# Reading a nanobody's interface with phosphoglycerate mutase

The starting design is a nanobody that rests all three binding loops, CDR1 to CDR3, and part of its framework against 2,3-bisphosphoglycerate-dependent phosphoglycerate mutase. Every structure and binding effect here is predicted by computation, not measured.

Target sequence: MTFITLIRHGQTDWNLARRIQGSTDIPLNEKGRADAHRAAANLSVSPHHAIYSSPLLRAKETAEIIAGELGLELAGVVPEVREREFGEGEGMLVSDYIAKYGDWHADVPGAESLHDVGVRAIAALHEIARDSRRRSAPRAESVLVVAHGGVIRSVMDLVSGGTLPREGEIIRNGSAHRFEASPGSLRLLEESLVI

Starting design: EVQLLESGGGLVQPGGSLRLSCAASGFTFSKNSLYWVRQAPGKGPEWVSTISSNRGKTYYADSVKGRFTISRDNSKNTLYLQMNSLRAEDTAVYYCAKYSGPSPDSSGTYRGQGTLVTVSS

This is the structural model for those sequences.
Amino acid sequence: MTFITLIRHGQTDWNLARRIQGSTDIPLNEKGRADAHRAAANLSVSPHHAIYSSPLLRAKETAEIIAGELGLELAGVVPEVREREFGEGEGMLVSDYIAKYGDWHADVPGAESLHDVGVRAIAALHEIARDSRRRSAPRAESVLVVAHGGVIRSVMDLVSGGTLPREGEIIRNGSAHRFEASPGSLRLLEESLVI
Amino acid sequence: EVQLLESGGGLVQPGGSLRLSCAASGFTFSKNSLYWVRQAPGKGPEWVSTISSNRGKTYYADSVKGRFTISRDNSKNTLYLQMNSLRAEDTAVYYCAKYSGPSPDSSGTYRGQGTLVTVSS
């Protein structure tokens, strides 16, 4: 068994401007760096053993800040937790995207489905958990993974059978979402460690 | 007020067929992707199938591929699930659902009250 905490990267200027942000490599803004420090402070109340990051700059910068505050080194970069590819939706204002396509599950030319994002992300999390168990069994490790809003919601959706996130739940910049990973099982814990 | 009302459930023998319907109101139906989720007695929810808001692209869980067909009629604000070659393991309460929320970081899901499908000899 391994505890995995998925963390949404800190704010970027495209988050602030409400633009669709997929593969475009926008860095953290000042608030985004503050988000990362706050996430680190919240996470410091319990021990963590490794931290991983999406390859995108906003996630790497968030992970580097958290790692520095917690006394960890970045254990690896994980391509399969990169944000959803948005295709023709990339860079659009959210309002224009919704007006044109309707919702986040719309079939947008060149975009991944949220389902496919969740599938690739869950597989990556199981590989991280497997590596953690090889390193530490029978002791359960706590592993941090910095990723993106689309990734976190896709994972929640798949592990819950389409019932999470609940209506009105917000996956904020810097938020943390804790899962219990075992062979063939990934389960969202009802209480977040950091909210 | 968003409303999703499932119907068409019932008792059917293995190998049989059923068509579920979901009447929707309170939102712009054609602008919303819709899905079916099921929950068997004593088990967690299981995603079954999704149909996209635009162009009607469809997705299926491996457990139902080739047997179930999701469809929608935007003129009637109705979602359908055609279930063929039913098996005992398809016994569940079936829920019609929509994805909601104004942004990627604030969306959630909404589902109806469900319709029971029992596959038994």

Numbering is sequential along each chain, not an antibody scheme, and residues are the binder's unless marked as the target's.

In CDR1, Ser33 hydrogen-bonds to target Asp103 and His105. In CDR2, Arg55 forms a salt bridge with target Asp107. CDR3 lays Pro104 against target Trp104 and pairs Asp105 with target Arg8, while framework Trp47 rests on target His115. Each mutant is made from, and compared with, the best design so far, called the parent.

## Lys55 and Gly103

Problem: What follows from lysine in place of Arg55 in CDR2 and glycine in place of Ser103 in CDR3?

Solution: The mutant scores below the parent. Arg55 pairs with target Asp107, and the Ser103 backbone hydrogen-bonds to target Trp104, but the mutant has no reliable pose to compare. Lysine keeps the charge, so arginine's shape may matter, or glycine may loosen the loop.

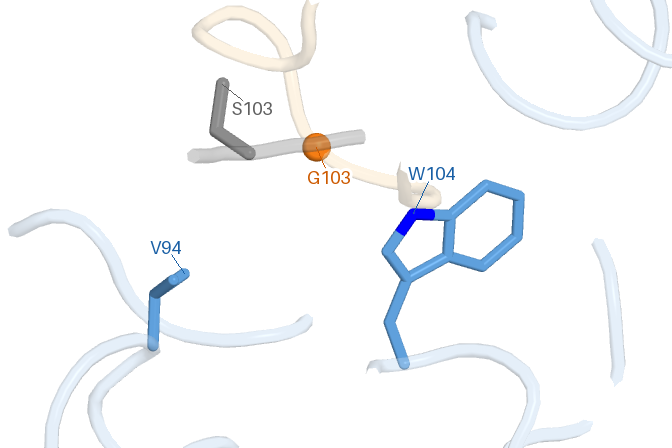
Glycine in place of Ser103 near target Val94 and Trp104, with old side chains gray, new ones orange and target residues blue. These views use one predicted model apiece and draw its polar contacts as dashes; the description keeps to bonds found in a majority of the models.

## Arg31, Leu99 and Thr108

Problem: How does the design fare with arginine in place of Lys31 in CDR1, plus leucine in place of Tyr99 and threonine in place of Gly108 in CDR3?

Solution: The modelled interface improves greatly, and this mutant becomes the parent. Arg31 keeps the hydrogen bond to the target Ala99 backbone but leaves target Gly102. Leu99 retains target His105 and adds target Arg153. Thr108 lies against target Arg166 and Glu167, which glycine only grazes.

Elsewhere, Tyr35 trades target Gly162 for target His105, His115 and Asp157, and Pro45 leaves target Thr163. Fuller packing may explain the gain, though no single edit can take the credit.

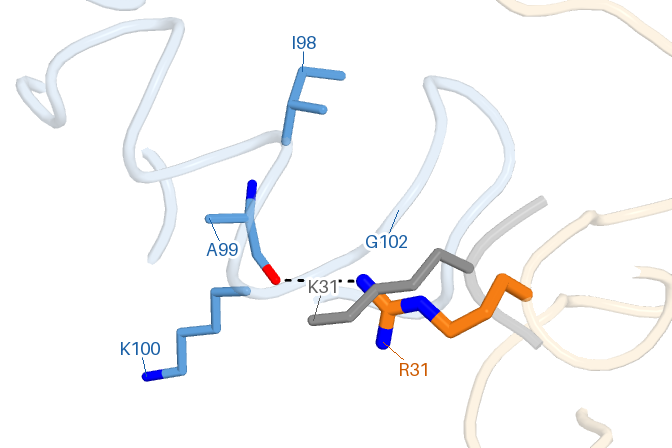
Arginine in place of Lys31, beside target Ile98, Ala99, Lys100 and Gly102.

## Gly53 and Asn107

Problem: What comes of glycine in place of Ser53 in CDR2 and asparagine in place of Ser107 in CDR3?

Solution: The pair is predicted to boost binding and is carried forward. Gly53 gives up a hydrogen bond to the target Tyr101 backbone. Asn107 keeps the parent's hydrogen bond to target Trp104 and adds packing against target Arg153, while Asn54 gains target Ala106. These additions may outweigh the lost bond.

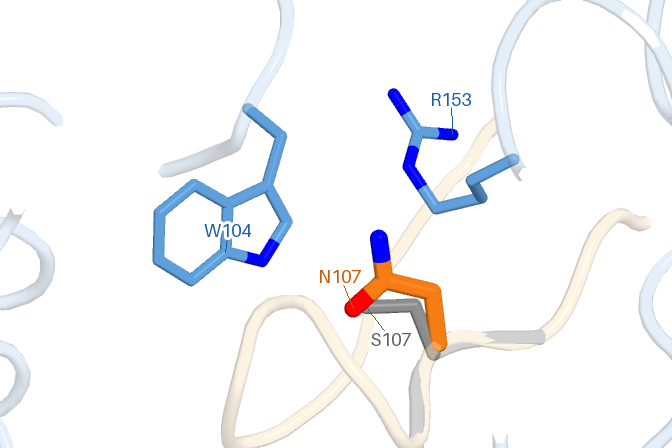
Asparagine in place of Ser107, with target Trp104 and Arg153.

## Phe32 and Asp103

Problem: What is the effect of phenylalanine in place of Asn32 in CDR1 and aspartate in place of Ser103 in CDR3?

Solution: This mutant scores far below the parent. Asn32 only brushes target Asp103, and Ser103 skims target Arg18, Val94 and Trp104. The mutant cannot be placed with confidence, and those faint contacts do not explain the drop.

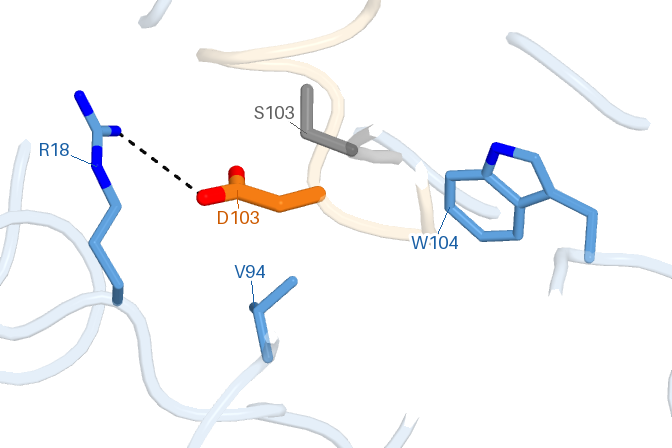
Aspartate in place of Ser103, near target Arg18, Val94 and Trp104.

## Val102, Asp103 and Ser107

Problem: Within CDR3, what happens with valine in place of Pro102, aspartate in place of Ser103 and serine in place of Asn107?

Solution: The mutant is expected to be a weaker binder. Two previously marginal positions gain contacts: Val102 meets target Ile98, and Asp103 forms a salt bridge with target Arg18. Leu99 also reaches target Trp104. However, Ser107 loses asparagine's hold on target Trp104 and Arg153, Gly101 loses its backbone bond to that tryptophan, and Thr109 leaves target Thr163. The new charge pair apparently cannot cover these losses.

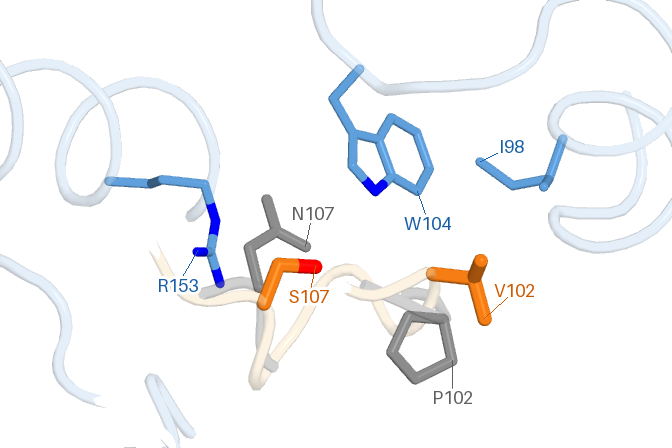
Serine in place of Asn107 and valine in place of Pro102, with target Ile98, Trp104 and Arg153.

## Tyr102 and Trp105

Problem: How does CDR3 respond to tyrosine in place of Pro102 and tryptophan in place of Asp105?

Solution: The modelled interface deteriorates sharply. Tyr102 gains target Ile98, but Asp105's salt bridge to target Arg8, packing against target Ile170 and backbone bond to target Ile171 all disappear. Trp105 leans on target Arg8 and Gly149 without an opposite charge, probably a poor exchange. Gly101 and Thr109 again lose their contacts with target Trp104 and Thr163.

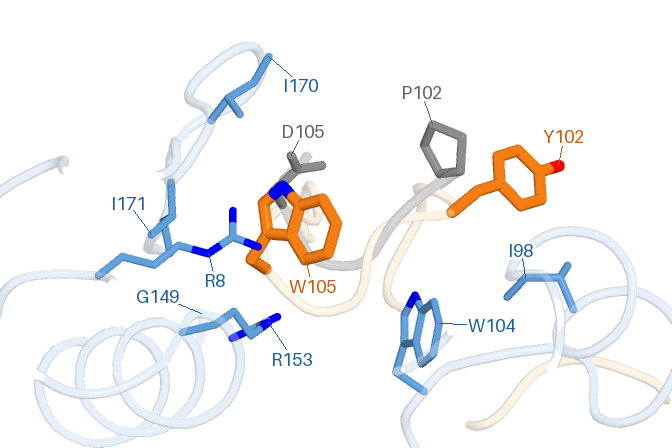
Tryptophan in place of Asp105 and tyrosine in place of Pro102, among target Arg8, Ile98, Gly149, Ile170 and Ile171.

## Gly55 and Asp103

Problem: What about glycine in place of Arg55, with aspartate in place of Ser103?

Solution: These edits are predicted to diminish binding severely, and no dependable pose emerges. Glycine cannot reproduce arginine's salt bridge to target Asp107, although aspartate at the lightly engaged position 103 may also contribute.

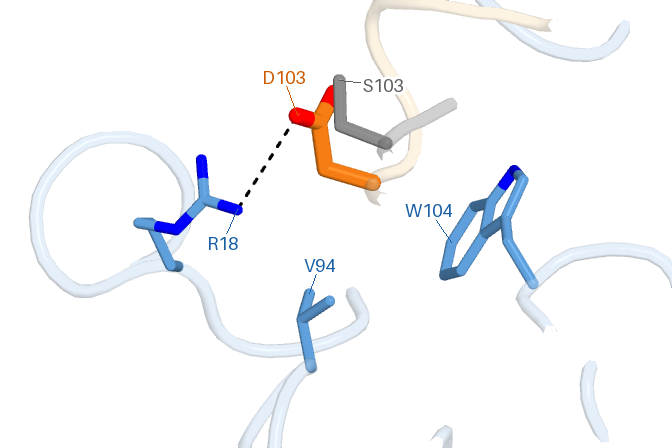
Aspartate in place of Ser103, alongside target Arg18, Val94 and Trp104.

## Glu55 and Asp103

Problem: And what if glutamate in place of Arg55 accompanies aspartate in place of Ser103?

Solution: A much weaker binder is expected, with its placement uncertain. Glutamate puts a negative charge where arginine pairs with target Asp107, so repulsion is plausible. Since the glycine version also fares badly, losing arginine or adding the binder's Asp103 may be enough.

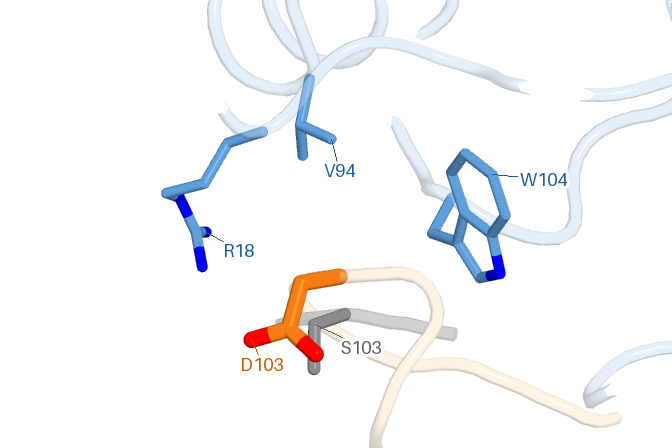
Target Arg18, Val94 and Trp104 around aspartate in place of Ser103.

## Phe32 and Val102

Problem: How does phenylalanine in place of Asn32 combine with valine in place of Pro102?

Solution: The mutant scores far above the parent and replaces it. Where asparagine hardly reaches the target, Phe32 spreads its ring over target Asp103, His105 and Ala106. Val102, like proline, makes only glancing contact. The nanobody shifts: Ser33 loses its hydrogen bonds to target Asp103 and His105, while the backbones of Arg31, Gly53 and Asn54 bond to target Asp107.

Both edits appear earlier in losing mutants that carry the binder's Asp103. That aspartate may mask their benefit, or the two may need each other.

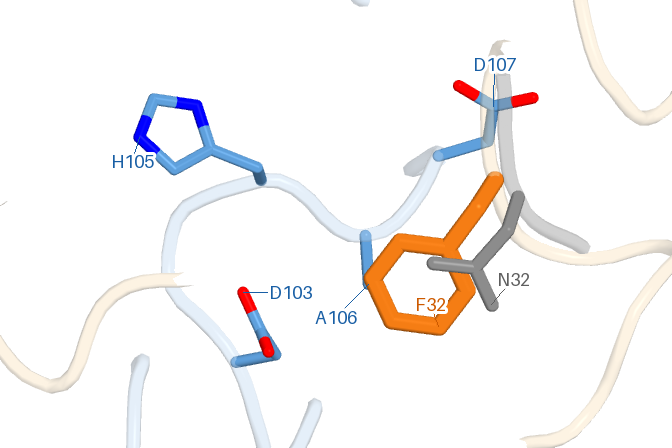
Phenylalanine in place of Asn32 near target Asp103, His105, Ala106 and Asp107, with the old binder laid onto the new pose.

## Glu55 and Ser105

Problem: What results from glutamate in place of Arg55 and serine in place of Asp105?

Solution: Binding is predicted to diminish greatly, and no trustworthy pose is found. In the shifted parent, Arg55 pairs with target Asp116, while Asp105 touches target Ile170 and bonds through its backbone to target Arg153. Reversing the charge facing an acidic residue is a likely cost, though serine's share is unknown.

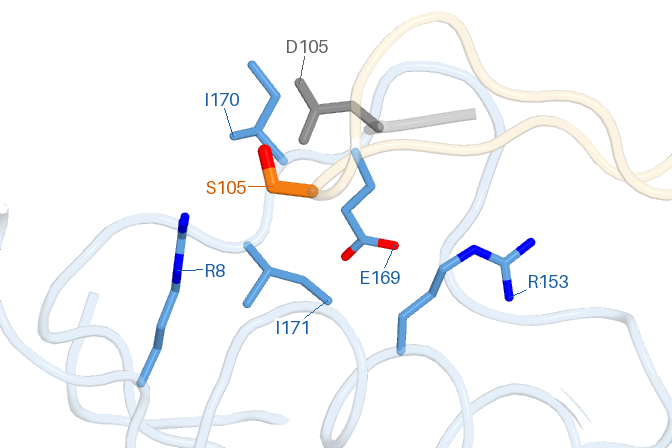
Serine in place of Asp105, with target Arg8, Arg153, Glu169, Ile170 and Ile171.

## Tyr100, Ile104 and Tyr107

Problem: How does CDR3 take tyrosine in place of Ser100, isoleucine in place of Pro104 and tyrosine in place of Asn107?

Solution: The modelled interface deteriorates markedly. Tyr100 loses serine's hydrogen bond to target Asp103, while Ile104 keeps proline's contacts with target Val94 and Trp104. Tyr107 lies against target Trp104, Leu114 and Arg153, now bonding to that arginine through its backbone.

The pose moves, restoring Ser33's bonds but parting Arg31 from target Asp107 and Phe32 from target His105 and Ala106. Extra bulk in one loop may thus unseat another.

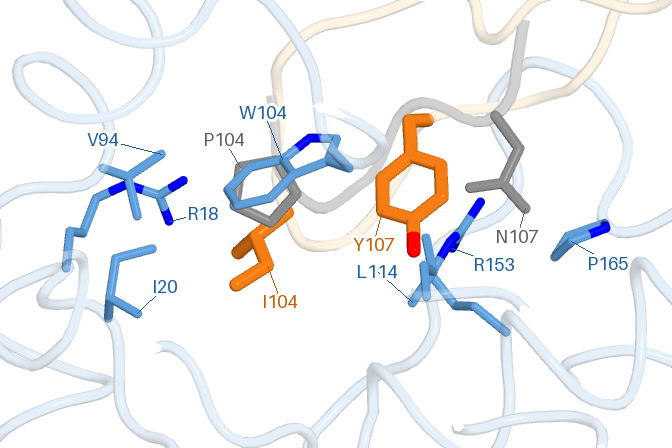
Tyrosine in place of Asn107 and isoleucine in place of Pro104, among target Val94, Trp104, Leu114 and Arg153.

## Leu107 and Lys108

Problem: What do leucine in place of Asn107 and lysine in place of Thr108 do in CDR3?

Solution: Together they are expected to make a far weaker binder. Leu107 sits against target Trp104 and Arg153 but lacks asparagine's hydrogen bond to the latter. Lys108 turns a hydrogen bond with target Glu167 into a salt bridge. Again the pose moves, Ser33 re-engages, and Arg31 and Phe32 lose the same contacts, suggesting that compact polar side chains suit this stretch.

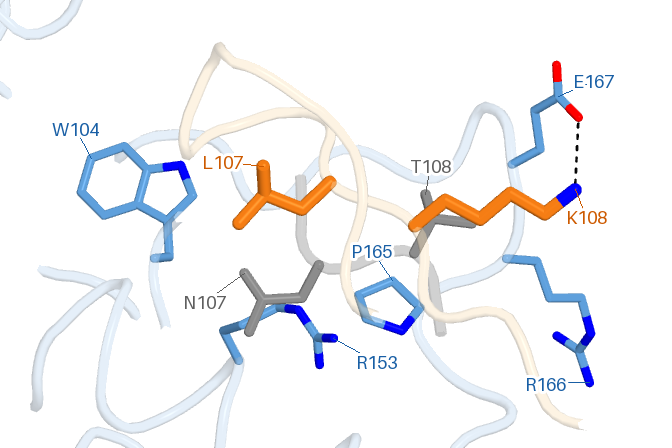
Leucine in place of Asn107 and lysine in place of Thr108 near target Trp104, Arg153 and Glu167, with the old binder laid onto the new pose.

## His53 and His54

Problem: In CDR2, what follows from histidine in place of both Gly53 and Asn54?

Solution: The mutant scores far below the parent and cannot be positioned reliably. Both original residues bond to target Asp107 through their backbones. Two rings may crowd that close approach, or the loop may need a conformation that glycine adopts more easily.

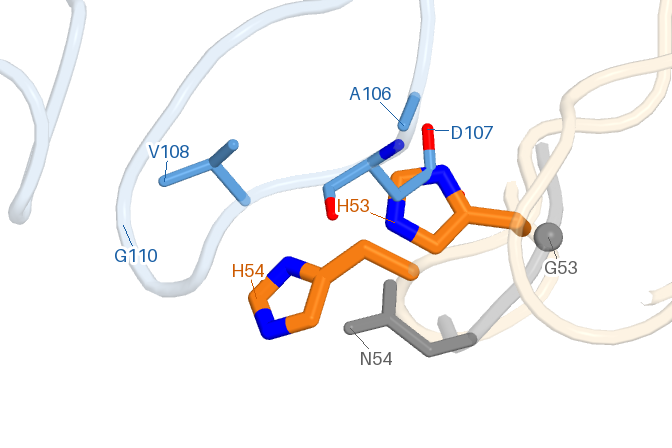
Histidine in place of Gly53 and Asn54, overlaid on the parent's pose near target Ala106, Asp107, Val108 and Gly110.

## Asp53, Pro59 and Thr106

Problem: What happens with aspartate in place of Gly53 and proline in place of Tyr59 in CDR2, plus threonine in place of Ser106 in CDR3?

Solution: Predicted binding diminishes steeply, leaving the pose unresolved. In the parent, the Gly53 and Ser106 backbones bond to target Asp107 and His105 respectively, and Tyr59 bonds to target Asp116 while covering target Val119. Asp53 could repel target Asp107, and proline lacks tyrosine's reach and hydroxyl, but the effects cannot be separated.

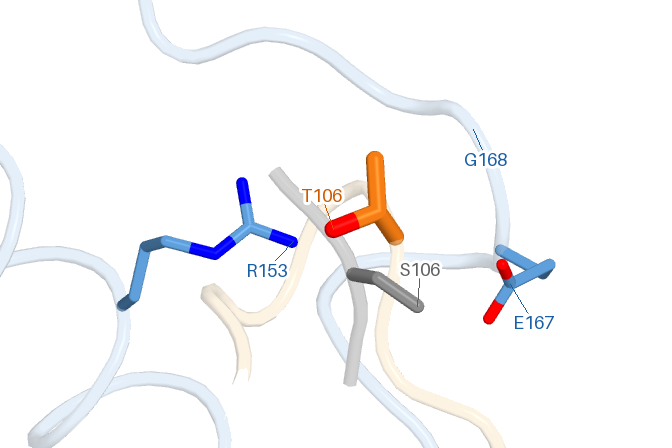
Threonine in place of Ser106, overlaid on the parent's pose near target Arg153, Glu167 and Gly168.

## His57 and Tyr99

Problem: How do histidine in place of Lys57 in CDR2 and tyrosine in place of Leu99 in CDR3 fare?

Solution: This is expected to be a much weaker binder, with no clear placement. Lys57 only grazes target Asp116, whereas Leu99 nestles against target His105 and Leu114. Tyrosine fits the starting pose but may be too large for the shifted one; His57 could also contribute.

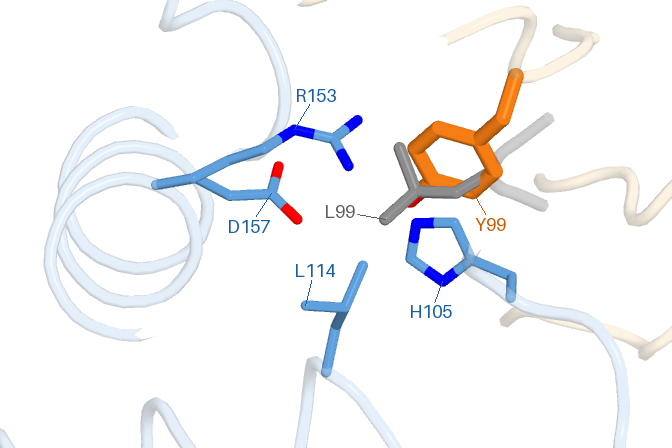
Tyrosine in place of Leu99, with target His105, Leu114, Arg153 and Asp157.

## Gln35, Asn50 and Arg54

Problem: What comes of glutamine in place of Tyr35 in CDR1, with asparagine in place of Thr50 and arginine in place of Asn54 in CDR2?

Solution: The result scores far below the parent, and its pose is uncertain. Tyr35 and Thr50 both press against target His115, the threonine adding a hydrogen bond, while Asn54 holds target Asp107. Disturbing both patches at once may account for the drop.

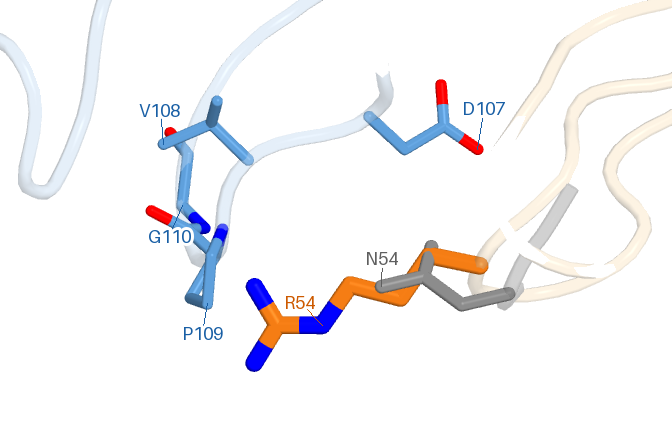
Arginine in place of Asn54, overlaid on the parent's pose near target Asp107, Val108, Pro109 and Gly110.

## The edits carried forward

The best design overall is the Phe32 and Val102 mutant, which also inherits Arg31, Gly53, Leu99, Asn107 and Thr108. It scores far above the start, and its interface is confidently predicted.

Final design: EVQLLESGGGLVQPGGSLRLSCAASGFTFSRFSLYWVRQAPGKGPEWVSTISGNRGKTYYADSVKGRFTISRDNSKNTLYLQMNSLRAEDTAVYYCAKLSGVSPDSNTTYRGQGTLVTVSS

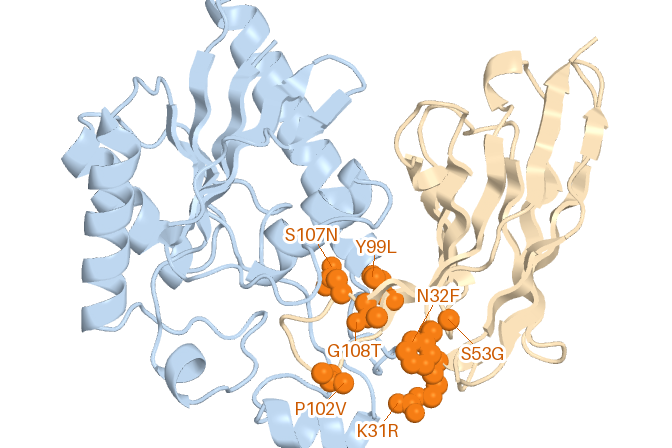
The final complex, with the target pale blue, the binder pale orange and side chains that differ from the start as orange spheres.

The predictions favor a binder that surrounds the target loop from Asp103 to Asp107. That means an aromatic ring at 32, leucine at 99, Lys98 and a small polar residue at 100 facing target Asp103, and Gly53 and Asn54 offering their backbones to target Asp107. On the neighbouring target helix, they favor Tyr35 and Thr50 at target His115, with positive Arg55 and aromatic Tyr59 at target Asp116. In CDR3, they favor keeping Pro104 and Asp105, with compact hydrogen-bonding residues at 107 and 108 for target Arg153 and Glu167.

Because the edits come in groups, these preferences are inferences. The predictions argue against replacing Arg55, putting aspartate at binder position 103, or adding bulk at 53, 99, 100, 107 and 108, especially when a new local contact comes at the cost of CDR1's seat on the target loop.